# A nanobody against an acylphosphatase-2-like protein

Target, an acylphosphatase-2-like sequence from Bilateria: MATGGKAESKTSVDFEVFGKVQGVFFRKNTQKTALSHGIVGWVKNTSQGTVQGQCQGTESKMKIMKEWLSKVGSKKSRIDNCDFKNERNIQSFEYRSFKITH

Starting nanobody (VHH): AVQLQASGGGFVQPGGSLRLSCAASGFTFSIYDMGWFRQAPGKEREFVSYIYYLEDETYYADSVKGRFTISRDNSKNTVYLQMNSLRAEDTATYYCAKYRGPRGYSSASSVDYWGQGTQVTVSS

Here is the predicted structure of the unmutated complex.
């Protein structure tokens, strides 16, 4: 194992969260949690009552963020399911921050 | 395996102070809320304090407000309870708690995992 290869891969994933996830500060807490863990991307409510978005970060930080999206959520939310799609390695982050969009 | 190792208990005189620590492992500490409960012999386990994983929101049982301060260090996977102005009524086993999610912070049913506990004895 080489220390020069210790730079982690950067990854990107799309997500959609199902359950009681709108009107419970889910997007605000997604943004706060993402920023506190060095995750960039975006999150929005959908017309289907879900929350969807994209996260990008280092592999280890992305594991943390995916656990939050699928198991933790905001205090008043109920997560029934979280789909992750388009998971891929990326060379550089495509966003400068983590934003709530509409 | 989730482990919550509480320490820092002991014997102290009324008016004294103790600082409890709870070292956590086996889960992603930085995204879970934590708290302290206590249980005196013959009594039910009762809520003491709670801290949000982002550290900016804390809650206390009325009986300890102004005397106890909860804090956490996510870089050390540790939650703390600073206990000042201790009273005989504070004598109990103190348990570190990891919360599972959206239930109320003061309910034991909201706790996912309990630590082993550390004994605090306040007596002259």

The site on the target comprised two helical stretches, Asn29 to His37 and Lys63 to Val72, and an adjoining loop carrying Lys75. Residues are numbered sequentially along each chain, not by an antibody scheme. All structures and binding outcomes described here came from computation rather than experiment.

Each mutant was built on the best design so far, called the reference, and compared with it. A mutation was carried forward only where stated.

## CDR2 and CDR1 across the site

L54D replaced a CDR2 leucine that rested against target Lys32. The mutant scored far below the starting design, and the model could not place it on the target with confidence. Aspartate might seem a natural partner for lysine, but the leucine probably relied on the hydrocarbon stem of that side chain, which a short, charged residue covers poorly.

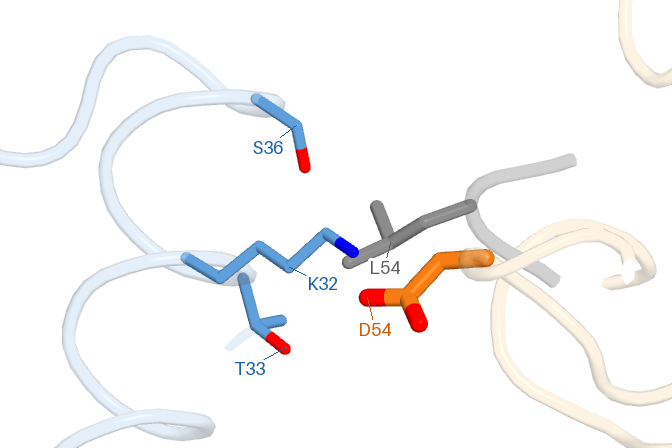
L54D, with the old side chain in gray, the new one in orange, and target Lys32, Thr33 and Ser36 in blue. Each close-up shows one of several predicted models, with close polar atoms joined by dashes; the text goes by what most predictions agree on, which may be fewer bonds.

In CDR1, T28Y changed a threonine that touched target Ile64 and hydrogen-bonded to Glu67. This mutant was expected to be a much stronger binder and became the reference. Tyr28 gave up the hydrogen bond but lay across target Lys63, Ile64 and Glu67, while binder Ile31 lost contact with target Val72. Broader coverage of the helix apparently outweighed both losses.

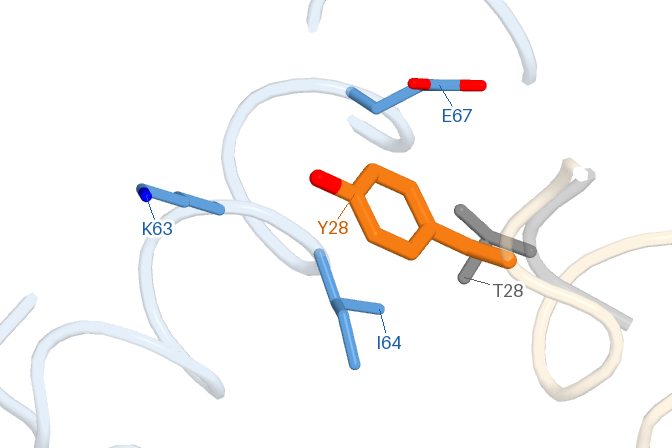
T28Y beside target Lys63, Ile64 and Glu67.

Y59D altered a CDR2 tyrosine that only grazed target Lys75. It scored about level with the reference, and Tyr59 stayed. Asp59 found no lasting partner, suggesting that the position was too peripheral to exploit the lysine's charge.

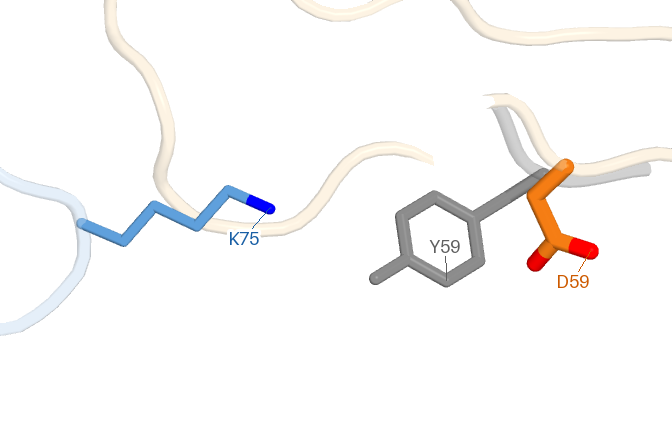
Y59D with target Lys75.

I31L exchanged one isomer for another at a CDR1 position that met target Ile64, Glu67 and Trp68. By the model, the mutant was less likely to bind. Leucine reached the same residues, but binder Tyr28 lost its contact with target Lys63. Moving the side chain's branch point may have shifted how the loop sat.

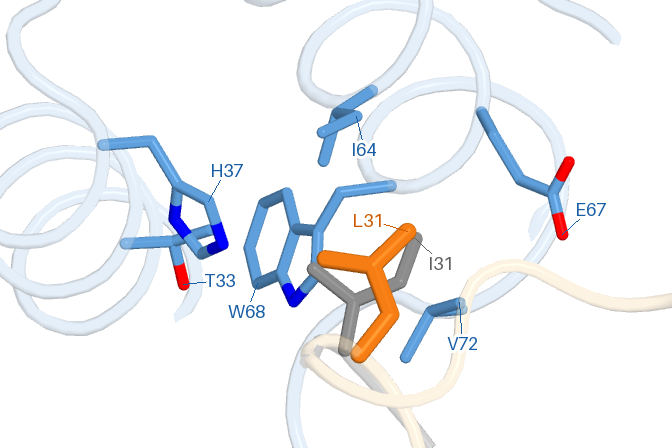
I31L among target residues including Ile64, Glu67, Trp68 and Val72.

Y52S shortened a CDR2 tyrosine that hydrogen-bonded to target Asn29 and leaned on Lys75. The mutant scored above the reference and replaced it. Ser52 made no steady contact, but binder Asp56 gained a salt bridge to target Lys32. Removing the ring may have let CDR2 settle into a better position, so a residue with good-looking contacts could still be worth changing.

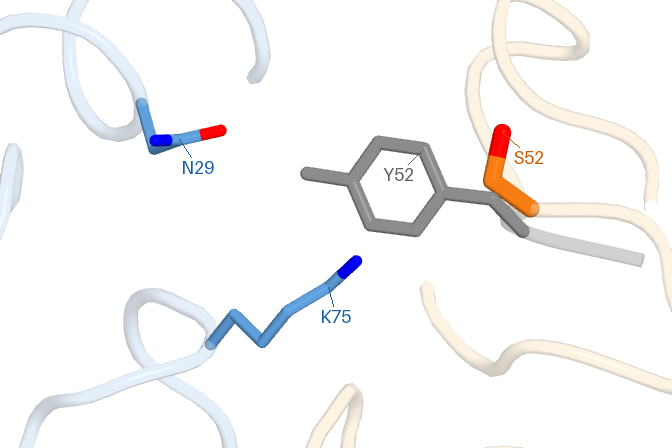
Y52S with target Asn29 and Lys75.

## Around target Val72

Y32L replaced a CDR1 tyrosine that hydrogen-bonded to target Glu67 and lay against Val72. A weaker binder was predicted. Leu32 kept the Val72 contact but had no hydroxyl to offer Glu67, a likely cause of the decline. Binder Tyr28 also let go of target Lys63, and binder Arg103 lost a hydrogen bond to the backbone of target Ser77.

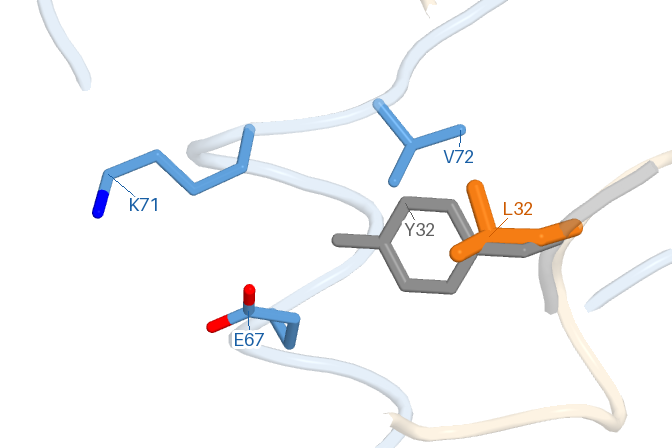
Y32L near target Glu67, Lys71 and Val72.

In CDR3, P102A removed a proline that touched target Val72, Ser74 and Lys75. The model rated this mutant more likely to bind, making T28Y/Y52S/P102A the reference. Ala102 had no stable contact, and the bond from binder Arg103 to target Ser77 disappeared. However, target Lys75 gained a salt bridge with binder Asp33 and a hydrogen bond with binder Tyr50. The proline had perhaps kept the lysine from these polar partners.

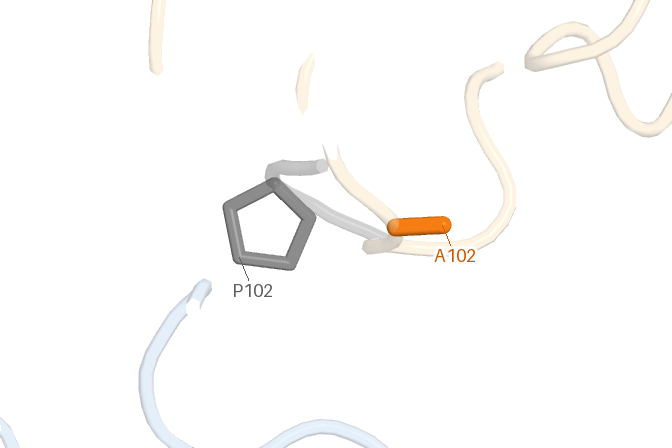
P102A, with the old binder laid onto the new pose and no target residue close enough to draw.

## CDR1 along the Glu67 helix

Y28F took the hydroxyl off the binder tyrosine that covered target Lys63, Ile64 and Glu67. The prediction was essentially unchanged, and Tyr28 was retained. Phenylalanine covered the same residues, which pointed to the ring as the useful part.

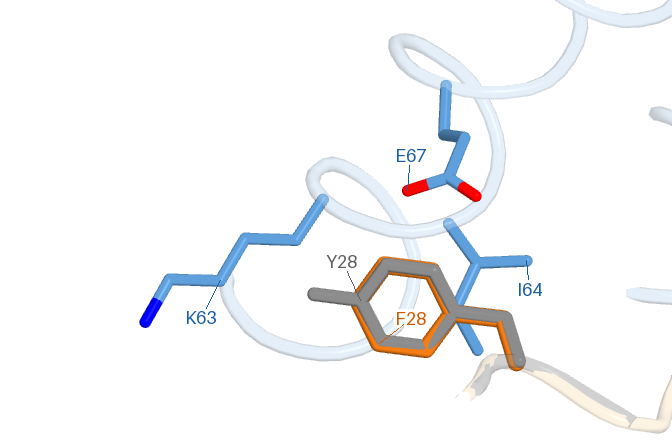
Y28F alongside target Lys63, Ile64 and Glu67.

Y28T put the original threonine back in place of that same ring on the helix. The mutant scored below the reference. Thr28 touched target Ile64 and hydrogen-bonded to Glu67 but did not reach Lys63, and binder Ile31 traded target Ile64 for Val72. The ring's advantage evidently persisted after the changes in CDR2 and CDR3.

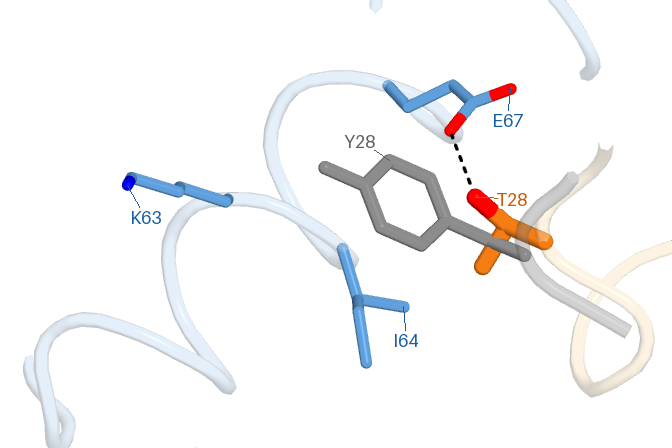
Y28T with target Lys63, Ile64 and Glu67.

Y32F removed the hydroxyl from binder Tyr32, the residue that bonded to target Glu67 and touched Val72. Binding became less likely, by the model. Phe32 still met Val72, and the hydrogen bond was the only contact lost. Taken with Y32L, this suggested that the hydroxyl mattered here, although the same group had been dispensable at position 28.

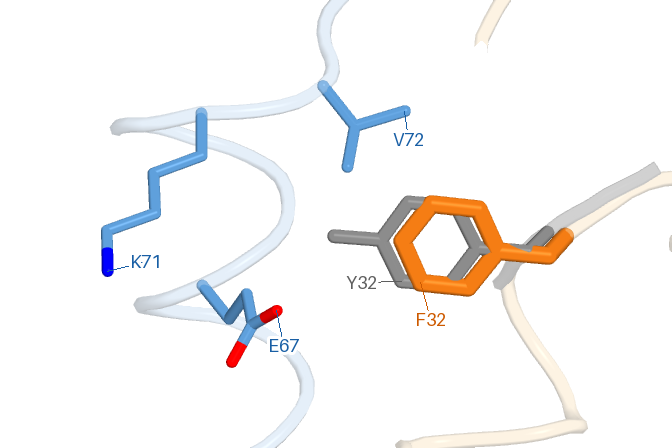
Y32F near target Glu67, Lys71 and Val72.

Y28S put a small polar residue where the binder's ring had spanned target Lys63, Ile64 and Glu67. This was expected to be a weaker binder. Like threonine, serine contacted Ile64 and hydrogen-bonded to Glu67, and again that bond seemed a poor substitute for an aromatic surface.

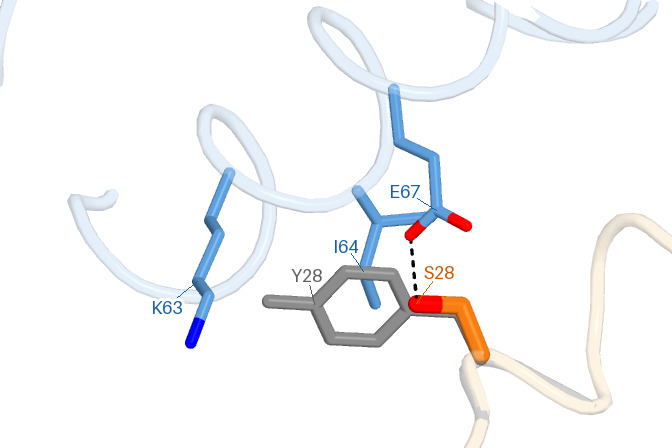
Y28S beside target Lys63, Ile64 and Glu67.

Y28R swapped the same ring, with its hold on the helix, for a long, positively charged side chain. The mutant scored far below the reference. Yet Arg28 touched target Lys63, Ile64 and Glu67 and added a salt bridge to Glu67, while binder Ile31 regained target Val72. The contacts did not explain the result. Possible costs included ordering a flexible side chain and placing its charge near target Lys63.

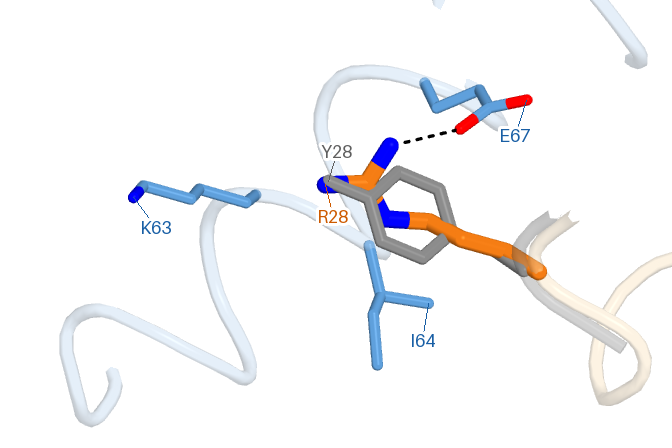
Y28R with target Lys63, Ile64 and Glu67.

## Target Lys75 and Lys32

D33E lengthened the CDR1 aspartate that formed a salt bridge with target Lys75. The model made this mutant less likely to bind. Glu33 carried the same charge but held no steady contact, so the pairing probably depended on side-chain length as well.

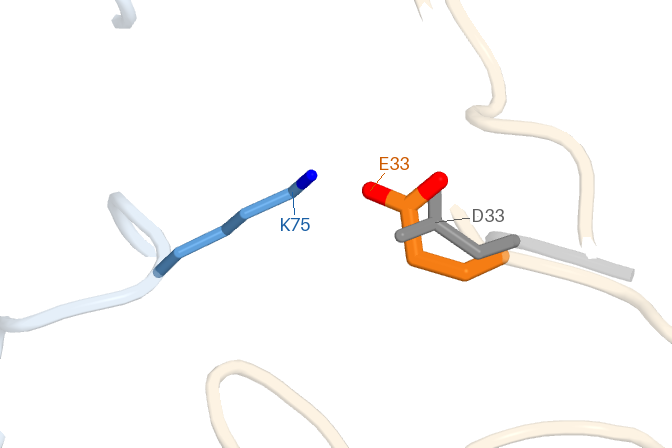
D33E with target Lys75.

D33Y replaced the same partner of target Lys75 with an aromatic residue. It scored below the reference. Tyr33 merely brushed the lysine, which also lost its hydrogen bond to binder Tyr50. A new contact between binder Ala102 and target Ser74 apparently did not compensate.

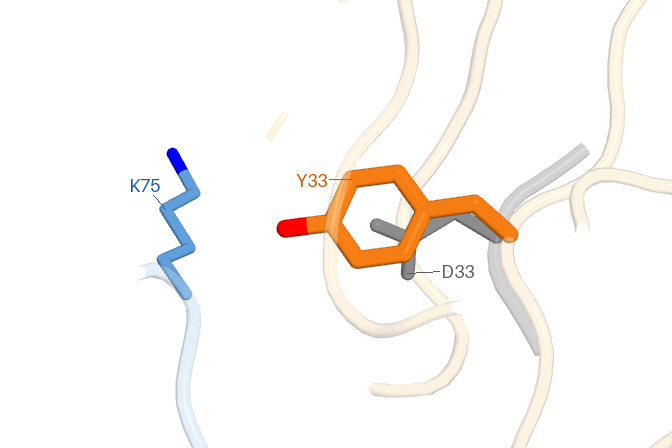
D33Y beside target Lys75.

With D33M, the aspartate paired to target Lys75 became a flexible, nonpolar residue. Predicted binding was weaker. Met33 made no persistent contact, and binder Tyr50 again lost its bond to the lysine. Every substitution tried here had broken the salt bridge, the simplest explanation for their shared outcome.

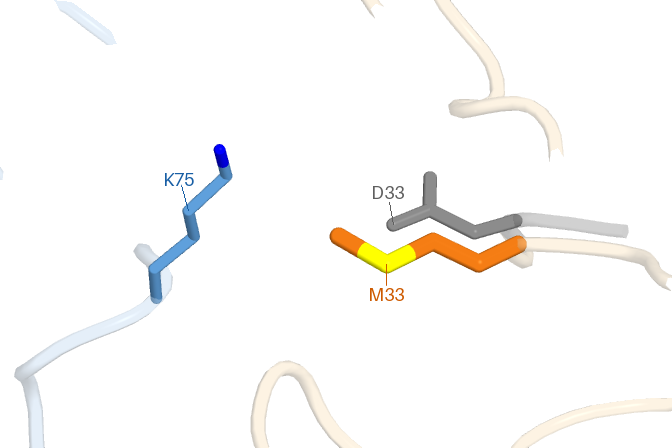
D33M near target Lys75.

L54I changed the shape of the CDR2 leucine lying against target Lys32. The mutant scored below the reference. Ile54 still touched Lys32, but the salt bridge from binder Asp33 to target Lys75 was lost. Branching closer to the backbone may have nudged the pose, so nonpolar character alone seemed insufficient at position 54.

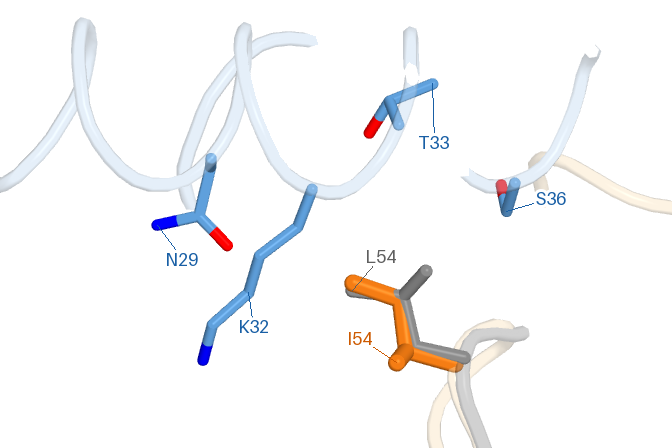
L54I among target Asn29, Lys32, Thr33 and Ser36.

## CDR3 and the Trp68 patch

G104D gave a side chain to a CDR3 glycine that had no steady contact with the target. The mutant was expected to be a stronger binder and became the reference. Asp104 made no steady contact either. Instead, its neighbour Arg103 hydrogen-bonded to the backbone of target Gly73 and paired backbone to backbone with Lys75, and binder Ile31 regained target Val72. Binder Asp33 and Tyr50 both lost their bonds to Lys75. Replacing the flexible glycine may have favored a CDR3 shape that gripped the target loop differently and no longer needed the Asp33 salt bridge.

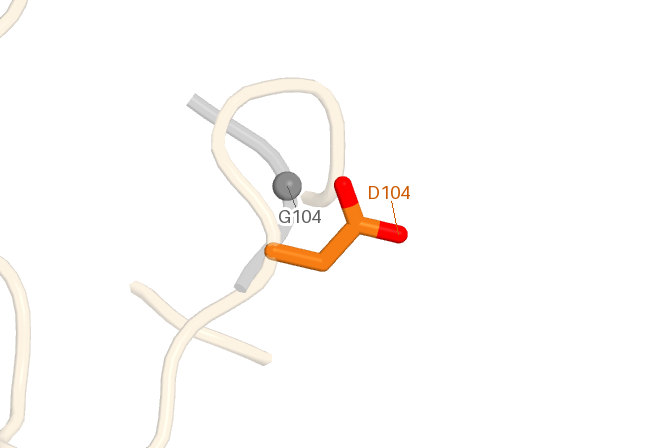
G104D, with no target residue close enough to draw.

I31F enlarged the CDR1 isoleucine nestled among target Ile64, Glu67, Trp68 and Val72. By the model, the mutant was far less likely to bind, and no reliable bound arrangement emerged. The ring was probably too bulky for a space where even leucine had been a poorer fit.

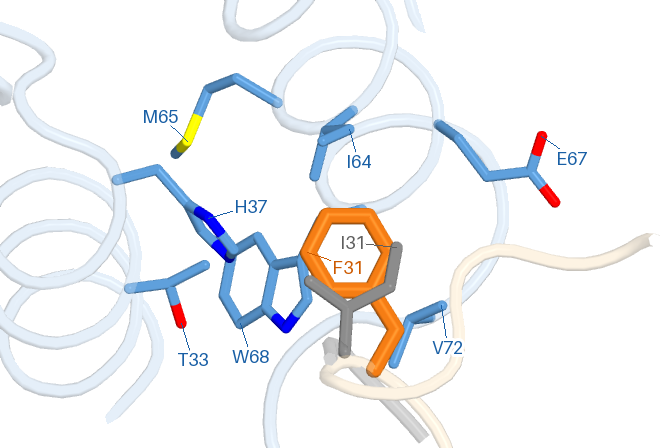
I31F among target residues including Ile64, Glu67, Trp68 and Val72.

## The whole interface

The best design was T28Y/Y52S/P102A/G104D. It scored far above the starting nanobody, and its interface was predicted with confidence.

Its sequence: AVQLQASGGGFVQPGGSLRLSCAASGFYFSIYDMGWFRQAPGKEREFVSYISYLEDETYYADSVKGRFTISRDNSKNTVYLQMNSLRAEDTATYYCAKYRGARDYSSASSVDYWGQGTQVTVSS

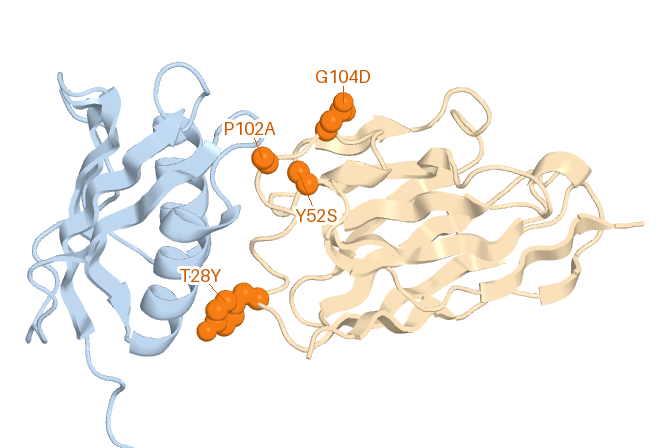
The final complex, with the target in pale blue, the binder in pale orange and the side chains that differ from the start as orange spheres.

Against the target helices, the predictions favored a closely fitted CDR1. That meant an aromatic ring at binder position 28 over target Ile64 and Glu67, isoleucine at 31 against the Trp68 patch, and tyrosine at 32 with its hydroxyl bonded to Glu67. In CDR2, they favored leucine at 54 against target Lys32.

Other binder residues contributed contacts but were never varied. Ser30 hydrogen-bonded to target His37, Tyr53 to target Thr33 and Trp68, and Arg103 to the backbone of the target loop. Binder Asp56 and Glu57 formed salt bridges with target Lys32 and Lys75, respectively. Serine at 52, alanine at 102 and aspartate at 104 were favored without steady contacts of their own, probably because they helped other residues engage.

The changes to avoid, by these predictions, were small polar residues or arginine at binder position 28, a different shape or more bulk at 31, loss of the hydroxyl at 32, and aspartate or isoleucine at 54. Asp33 was best left alone, at least while it paired with target Lys75. Overall, the model favored side chains that fitted this surface over ones that merely offered an opposite charge.